# Mutational series of a minibinder against a bacterial Cwf19-like, domain 1-containing protein

Target, a bacterial Cwf19-like, domain 1-containing protein: MSAKNDCFYCLKDQRLDDLMIEIKEMEVSTLYLFKEQTYEGRCVLAYKGHQNHLTELDEKEYDLYMKDLAKVAKAIMKAFNPDKLNYGAYSDKLSHLHFHLVPKYQDGPSWGGTFEMMPEKKVLLSEVEYLKRINLIQENL

Starting binder: SRYRGPASPSTEELMTALLRKEGPNLDENPHKEFIGRILVNYKGSEKFLERLRERFADDPAIRRLVEEALAKVRARR

A model of the two together, with the target as the first chain:
């Protein structure tokens, strides 16, 4: 059930609001801060349209989406100075094209392995702390 | 209990919740200057600031902060 009419990225409904906070509309995508912040600065970059696979974009849209991704990755690197940035596109259940951008720190969780999609012990922030991270990213876009 | 305002409801809900929670002691809040800055820098926000002014009209510290932000936003362009 990954159709447009049941996709929370398309509908921008409560399911989306429960998981992430919109930072900015990029050229062909929307940037979100993930609410669960085990990996400080973790974001999601969702393509603007309901597309199932990266390979289904025409060349112009693909180039624009990859440029959006690179710009966001650069902003995250400047904002949080992580040791590495992990990229994950997992869409088995929700087919809307998106990437997780996950900062990793050598002394932090999951170094040397795959990041946890939904960590068992959640790190949730206060309103002001979410806004500080959003503002820091926005300043470097 | 989702805020049903303009095109960025998550961020507006977050800023409104912050002001509602911290407003009674805003002048003593260590984040006051940051809060003022994000209100000014929030994209597309003149109508949002006008709604905040109305919502917090009876709170002098919040009203002053929102009016300062609104003036800066209006002067920008």

All structures and outcomes below were predicted computationally, and none was measured.

## p.Leu14Val/p.Leu18Glu/p.Phe34Asp

In the starting binder, the first parent, Leu14 touched target Ile21, Glu127 and Leu131; Leu18 touched target Glu127 and Val128; and Phe34 covered target Val128, Leu131, Lys132 and Asn135. The mutant ranked worse. It had no reliable pose, probably because two carboxylates faced a partly hydrophobic surface.

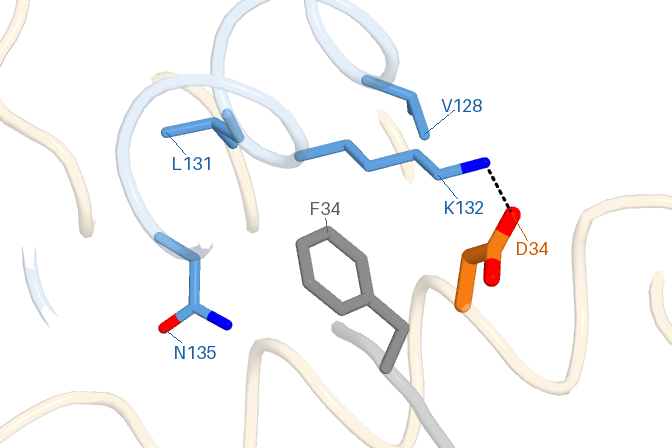
p.Phe34Asp (old side chain gray, new orange) beside target Val128, Leu131, Lys132 and Asn135 (blue). Here and below, any dashes link polar atoms that lie close in one sampled model; the description keeps to bonds found in a majority of the models.

## p.Leu14Lys/p.Leu18Lys

Lysines replaced both leucines lying against target Ile21, Glu127, Val128 and Leu131. Computed binding went down. Placement was uncertain, suggesting that any attraction to Glu127 could not replace nonpolar packing.

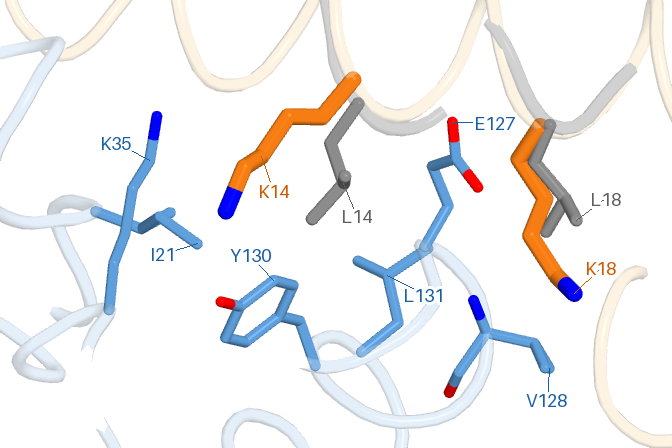
p.Leu14Lys/p.Leu18Lys laid onto the parent's pose, near target Ile21, Glu127, Val128 and Leu131.

## p.Leu18Pro/p.Phe34Tyr

Binder Leu18 and Phe34 had shared target Val128 from helices 1 and 2. This mutant came out behind, without a dependable pose. Proline, lacking a backbone NH, may have disturbed helix 1, although tyrosine could also have contributed.

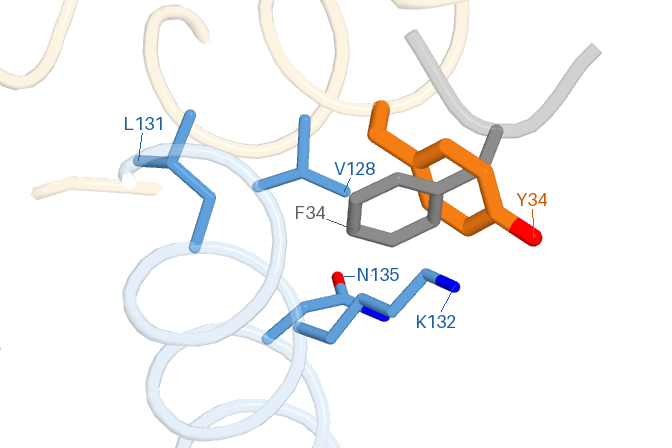
p.Phe34Tyr with target Val128, Leu131, Lys132 and Asn135.

## p.Glu13Arg/p.Tyr42Met/p.Ile62Val

Binder Glu13, in helix 1, sat near the like charge of target Asp17, while Tyr42 (helix 2) and Ile62 (helix 4) made no consistent contact. The mutant ranked far better and became the parent.

Arg13 formed a salt bridge with Asp17, the pose shifted, and binder Ser8 reached target Glu22. Neither Met42 nor Val62 engaged the target steadily. Turning repulsion into attraction was the likeliest cause, though it was not tested alone.

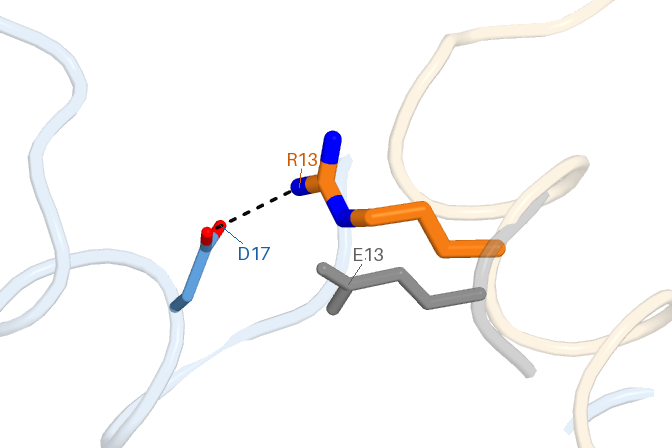
p.Glu13Arg beside target Asp17.

## p.Ser10Tyr/p.His31Asp

Binder Ser10, in helix 1, rested on target Ile21 and Glu22. His31, in a binder loop, touched target Val128 and hydrogen-bonded to Lys132. Computed binding fell sharply.

Asp31 kept Val128 and paired with the charge of Lys132, but Tyr10 lay against target Asp17 instead. Binder Thr11 lost its bond to the Glu22 backbone, and binder Met15 left target Leu131. The bulky ring plausibly displaced helix 1.

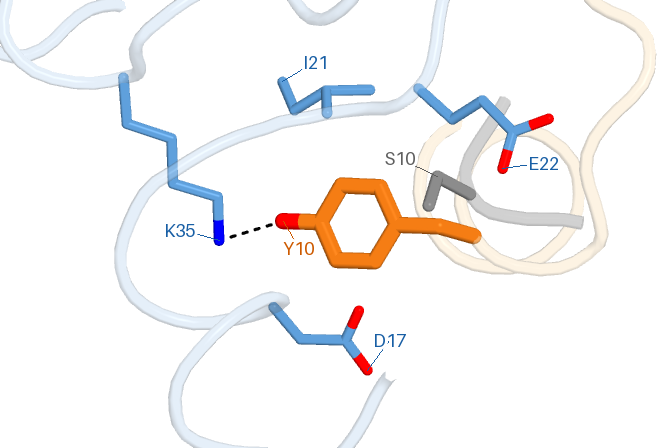
p.Ser10Tyr with target Asp17, Ile21 and Glu22.

## p.Ala7Ser/p.Leu14Tyr/p.Lys21Ala

Binder Ala7, in a loop, had no stable partner; Leu14 sat among target Ile21, Glu127, Tyr130 and Leu131; and binder Lys21 formed a salt bridge with Glu127. The mutant ranked far worse and could not be placed reliably. Crowding by tyrosine and removal of the charge pair were both possible causes.

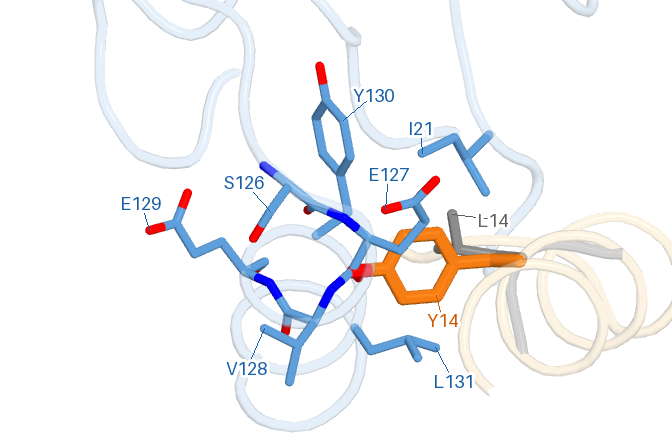
p.Leu14Tyr laid onto the parent's pose, among target Ile21, Glu127, Tyr130 and Leu131.

## p.Ser10Ile/p.Met15Trp

Two helix 1 residues were enlarged: Ser10, against target Ile21 and Glu22, and Met15, against target Leu131. The pair came out far behind in the prediction. No convincing pose emerged, and either side chain may have been too large.

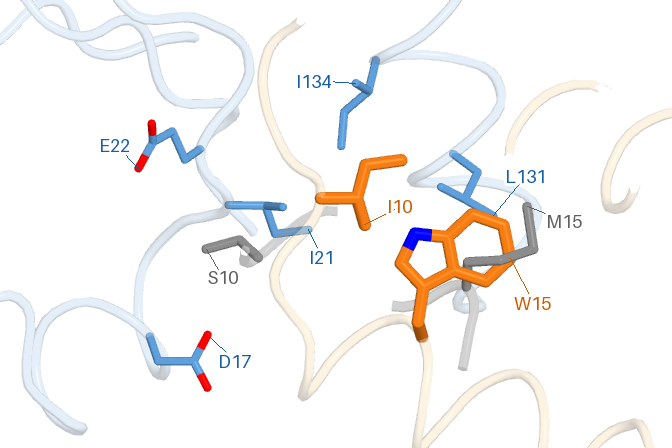
p.Ser10Ile/p.Met15Trp with target Ile21, Glu22 and Leu131.

## p.Ala17His/p.Ile38Thr

Binder Ala17 (helix 1) grazed target Glu127, and Ile38 (helix 2) leaned on target Asn135. The mutant ranked worse. Each new residue hydrogen-bonded to its predecessor's partner, but binder His31 lost its bond to target Lys132, and binder Phe34 left Asn135. The new polar contacts apparently did not repay those losses.

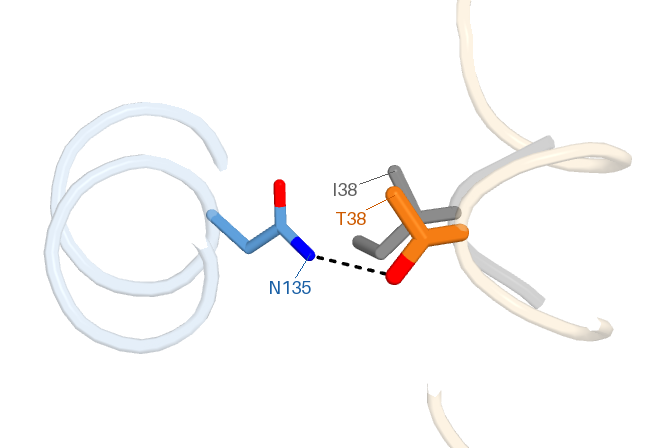
p.Ile38Thr beside target Asn135.

## p.Ser8Leu

Binder Ser8, in the loop before helix 1, touched target Glu22 and hydrogen-bonded to its backbone. With leucine there, computed binding went down. The packing remained but the bond disappeared, the probable cost in this parent.

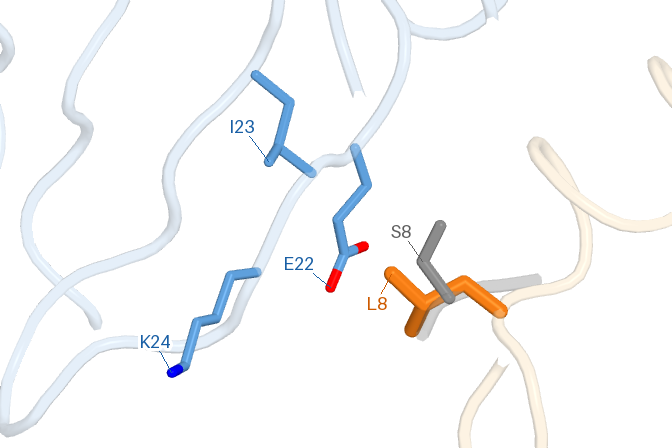
p.Ser8Leu with target Glu22, Ile23 and Lys24.

## p.Lys21Arg

Binder Lys21, in helix 1, lay along target Glu127 and paired with its charge. The mutant ranked about the same and was not carried forward. Arginine kept the salt bridge without the packing, suggesting that charge mattered more than shape.

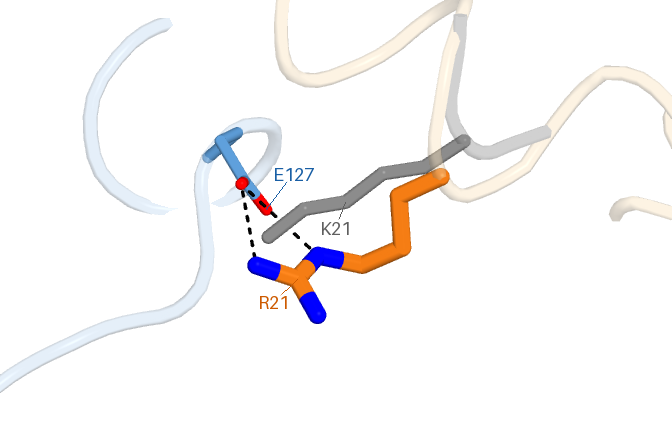
p.Lys21Arg beside target Glu127.

## p.Ser10Phe

Phenylalanine replaced the serine nestled against target Ile21 and Glu22. This single mutation ranked far worse. The ring touched target Asp17 and Glu22 but no longer Ile21, implying, as tyrosine had, little room for bulk.

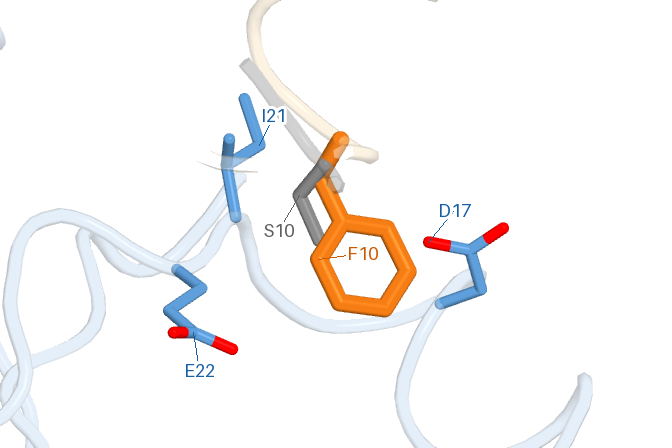
p.Ser10Phe with target Asp17, Ile21 and Glu22.

## p.Tyr3Ile/p.Ser8His/p.Leu14Ile

Binder Tyr3, in a loop, had no lasting contact; Ser8 bonded to the target Glu22 backbone; and Leu14 touched target Ile21, Glu127, Tyr130 and Leu131. The mutant came out behind.

The pose shifted, neither Ile3 nor His8 held the target, Ile14 missed Tyr130, and binder Ser10 left Glu22. A looser hold on the target strand or a poorer fit of the β-branched isoleucine could explain this.

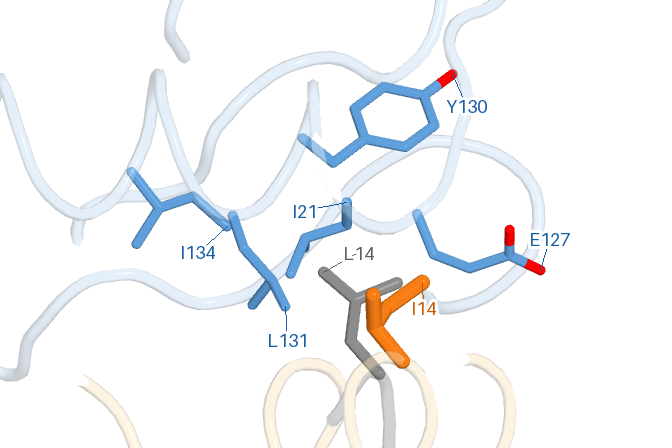
p.Leu14Ile among target Ile21, Glu127, Tyr130 and Leu131.

## p.Ser10Ala/p.Lys21Glu/p.His31Phe

Binder Ser10 touched target Ile21 and Glu22, Lys21 paired with target Glu127, and His31 contacted target Val128 and Lys132. Computed binding dropped steeply, leaving no trustworthy pose. Glu21 probably repelled Glu127, and Phe31 could not reproduce histidine's hydrogen bond, but the effects were not separated.

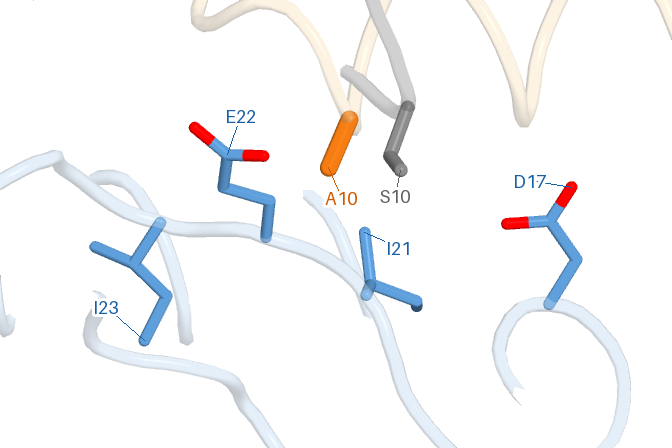
p.Ser10Ala with target Asp17, Ile21, Glu22 and Ile23.

## p.Thr11Gln/p.Ile38Leu

Binder Thr11, in helix 1, hydrogen-bonded to the target Glu22 backbone, and Ile38 touched target Asn135. The mutant ranked better and became the parent.

Gln11 bonded to the backbones of target Glu22 and Ile23 and touched Ile134, while Leu38 reached target Leu131 as well as Asn135. Glutamine's longer reach and leucine's different branching may both have helped.

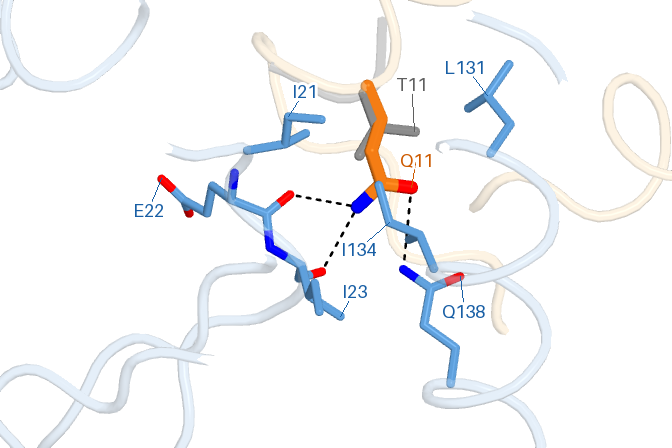
p.Thr11Gln with target Glu22, Ile23 and Ile134.

## p.Lys43Phe

Binder Lys43, in the loop after helix 2, had no regular contact with the target. Computed binding went up, and the mutation was carried forward. Phe43 settled on target Leu131, and binder Arg4 gained hydrogen bonds to target Asn135 and Gln138. Binder Gln11 left target Ile134, and binder Met15 drew back from Leu131. Covering that leucine with an aromatic ring, together with the added bonds, presumably outweighed these losses.

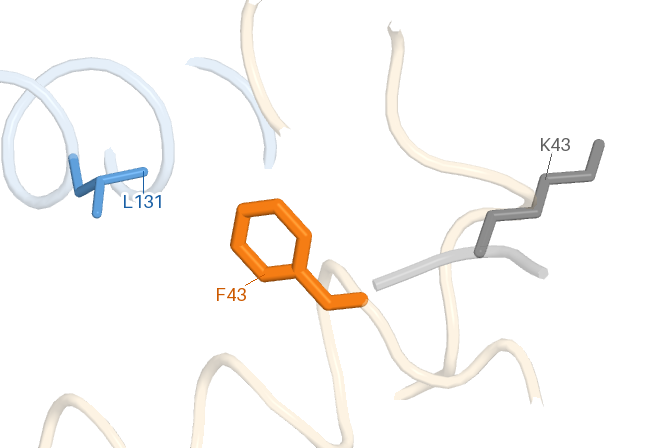
p.Lys43Phe beside target Leu131, with the old binder laid onto the new pose.

## p.Ser8Lys/p.Ser10Ala/p.Leu38Val

Binder Ser8 now merely rested on target Glu22, Ser10 touched target Ile21 and bonded to the Glu22 backbone, and Leu38 contacted target Leu131 and Asn135. The mutant came out about level, so the parent was retained.

Lys8 added a salt bridge to target Glu25, Ala10 only brushed the strand, and Val38 lost Leu131, which binder Met15 and Met42 took up. Binder Arg4 lost a salt bridge to target Glu139, and binder Leu14 left Ile21. Gains and losses seemingly cancelled.

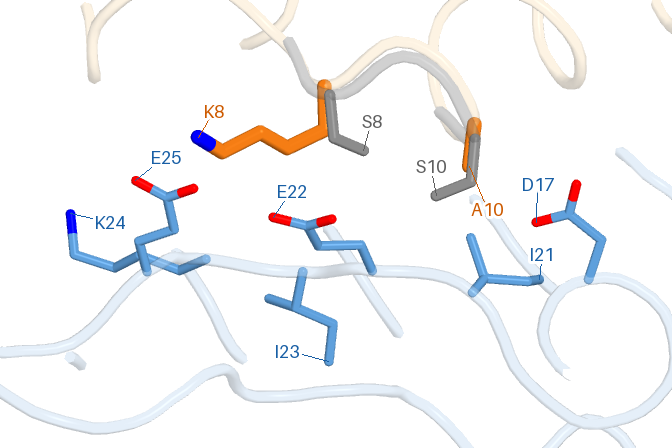
p.Ser8Lys/p.Ser10Ala with target Ile21, Glu22 and Glu25.

## p.Arg13Gly/p.Phe34Tyr

Binder Arg13 paired with target Asp17, and Phe34 covered target Val128, Lys132 and Asn135. The mutant ranked worse. Gly13 lost the salt bridge, and Tyr34 hydrogen-bonded to Asn135 but gave up Val128. Either loss, or glycine's weak helix preference, could have been responsible.

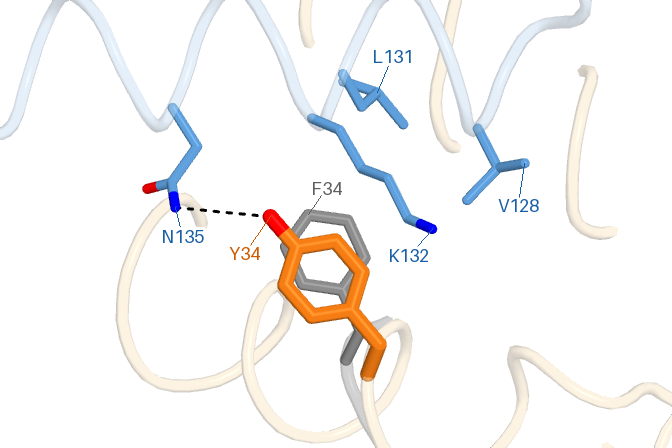
p.Phe34Tyr near target Val128, Leu131, Lys132 and Asn135.

## p.Ser8Ala/p.Ala17Leu/p.Phe34Ile

Binder Ser8 touched target Glu22, Ala17 skimmed target Glu127, and Phe34 spanned target Val128, Lys132 and Asn135. Computed binding went down.

Ala8 kept Glu22 and Leu17 pressed against Glu127, but Ile34 held only Lys132. Binder Arg4 lost its hydrogen bonds and salt bridge. Together these losses probably outweighed the gains, including a bond from binder Gln11 to target Gln138.

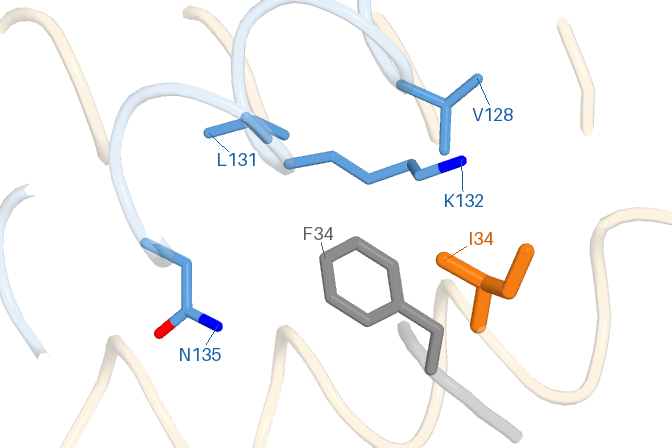
p.Phe34Ile with target Val128, Leu131, Lys132 and Asn135.

## p.Arg4His/p.Met15Phe/p.Lys21Asn

Binder Arg4, in a loop, engaged target Asn135, Gln138 and Glu139; Met15 grazed target Leu131; and Lys21 paired with target Glu127. The prediction put this mutant behind. His4 touched only Gln138, Phe15 lay on Leu131, and Asn21 hydrogen-bonded to Glu127. The added packing apparently could not offset the missing salt bridges.

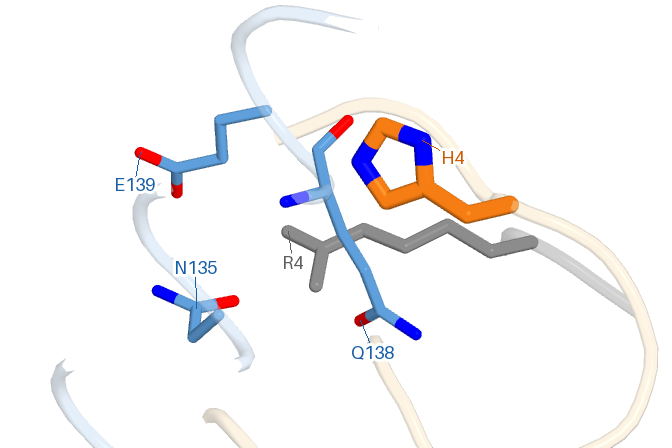
p.Arg4His with target Asn135, Gln138 and Glu139.

## p.Thr11Gln/p.Glu13Arg/p.Ile38Leu/p.Tyr42Met/p.Lys43Phe/p.Ile62Val

The best design carried these six mutations, ranked far better than the start and had a confidently predicted interface.

Its sequence: SRYRGPASPSQERLMTALLRKEGPNLDENPHKEFIGRLLVNMFGSEKFLERLRERFADDPAVRRLVEEALAKVRARR

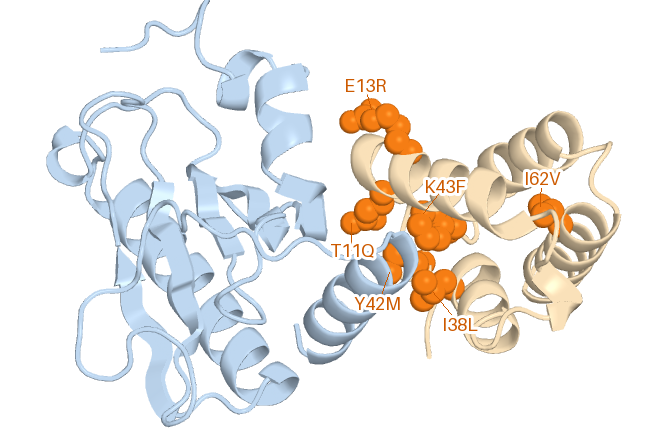
The whole complex, with the target pale blue, the binder pale orange and side chains differing from the start as orange spheres.

The predictions favored a nonpolar center of binder Leu14, Leu18, Phe34, Leu38, Met42 and Phe43, covering target Ile21 and the helical face from Glu127 to Asn135. Around it, they favored positive binder residues opposite target acids: Arg13 at Asp17, lysine or arginine 21 at Glu127, and Arg4 at Glu139. A small residue at binder position 10 and Gln11 suited the target strand, whose backbone offered hydrogen bonds, while binder His31 bonded to target Lys132.

The clearest thing to avoid was bulk at position 10. Charges at positions 14, 18 or 34, proline in helix 1, other replacements of Leu14 or Phe34, and acids at positions 13 or 21 were also disfavored, although that evidence came from combined mutations.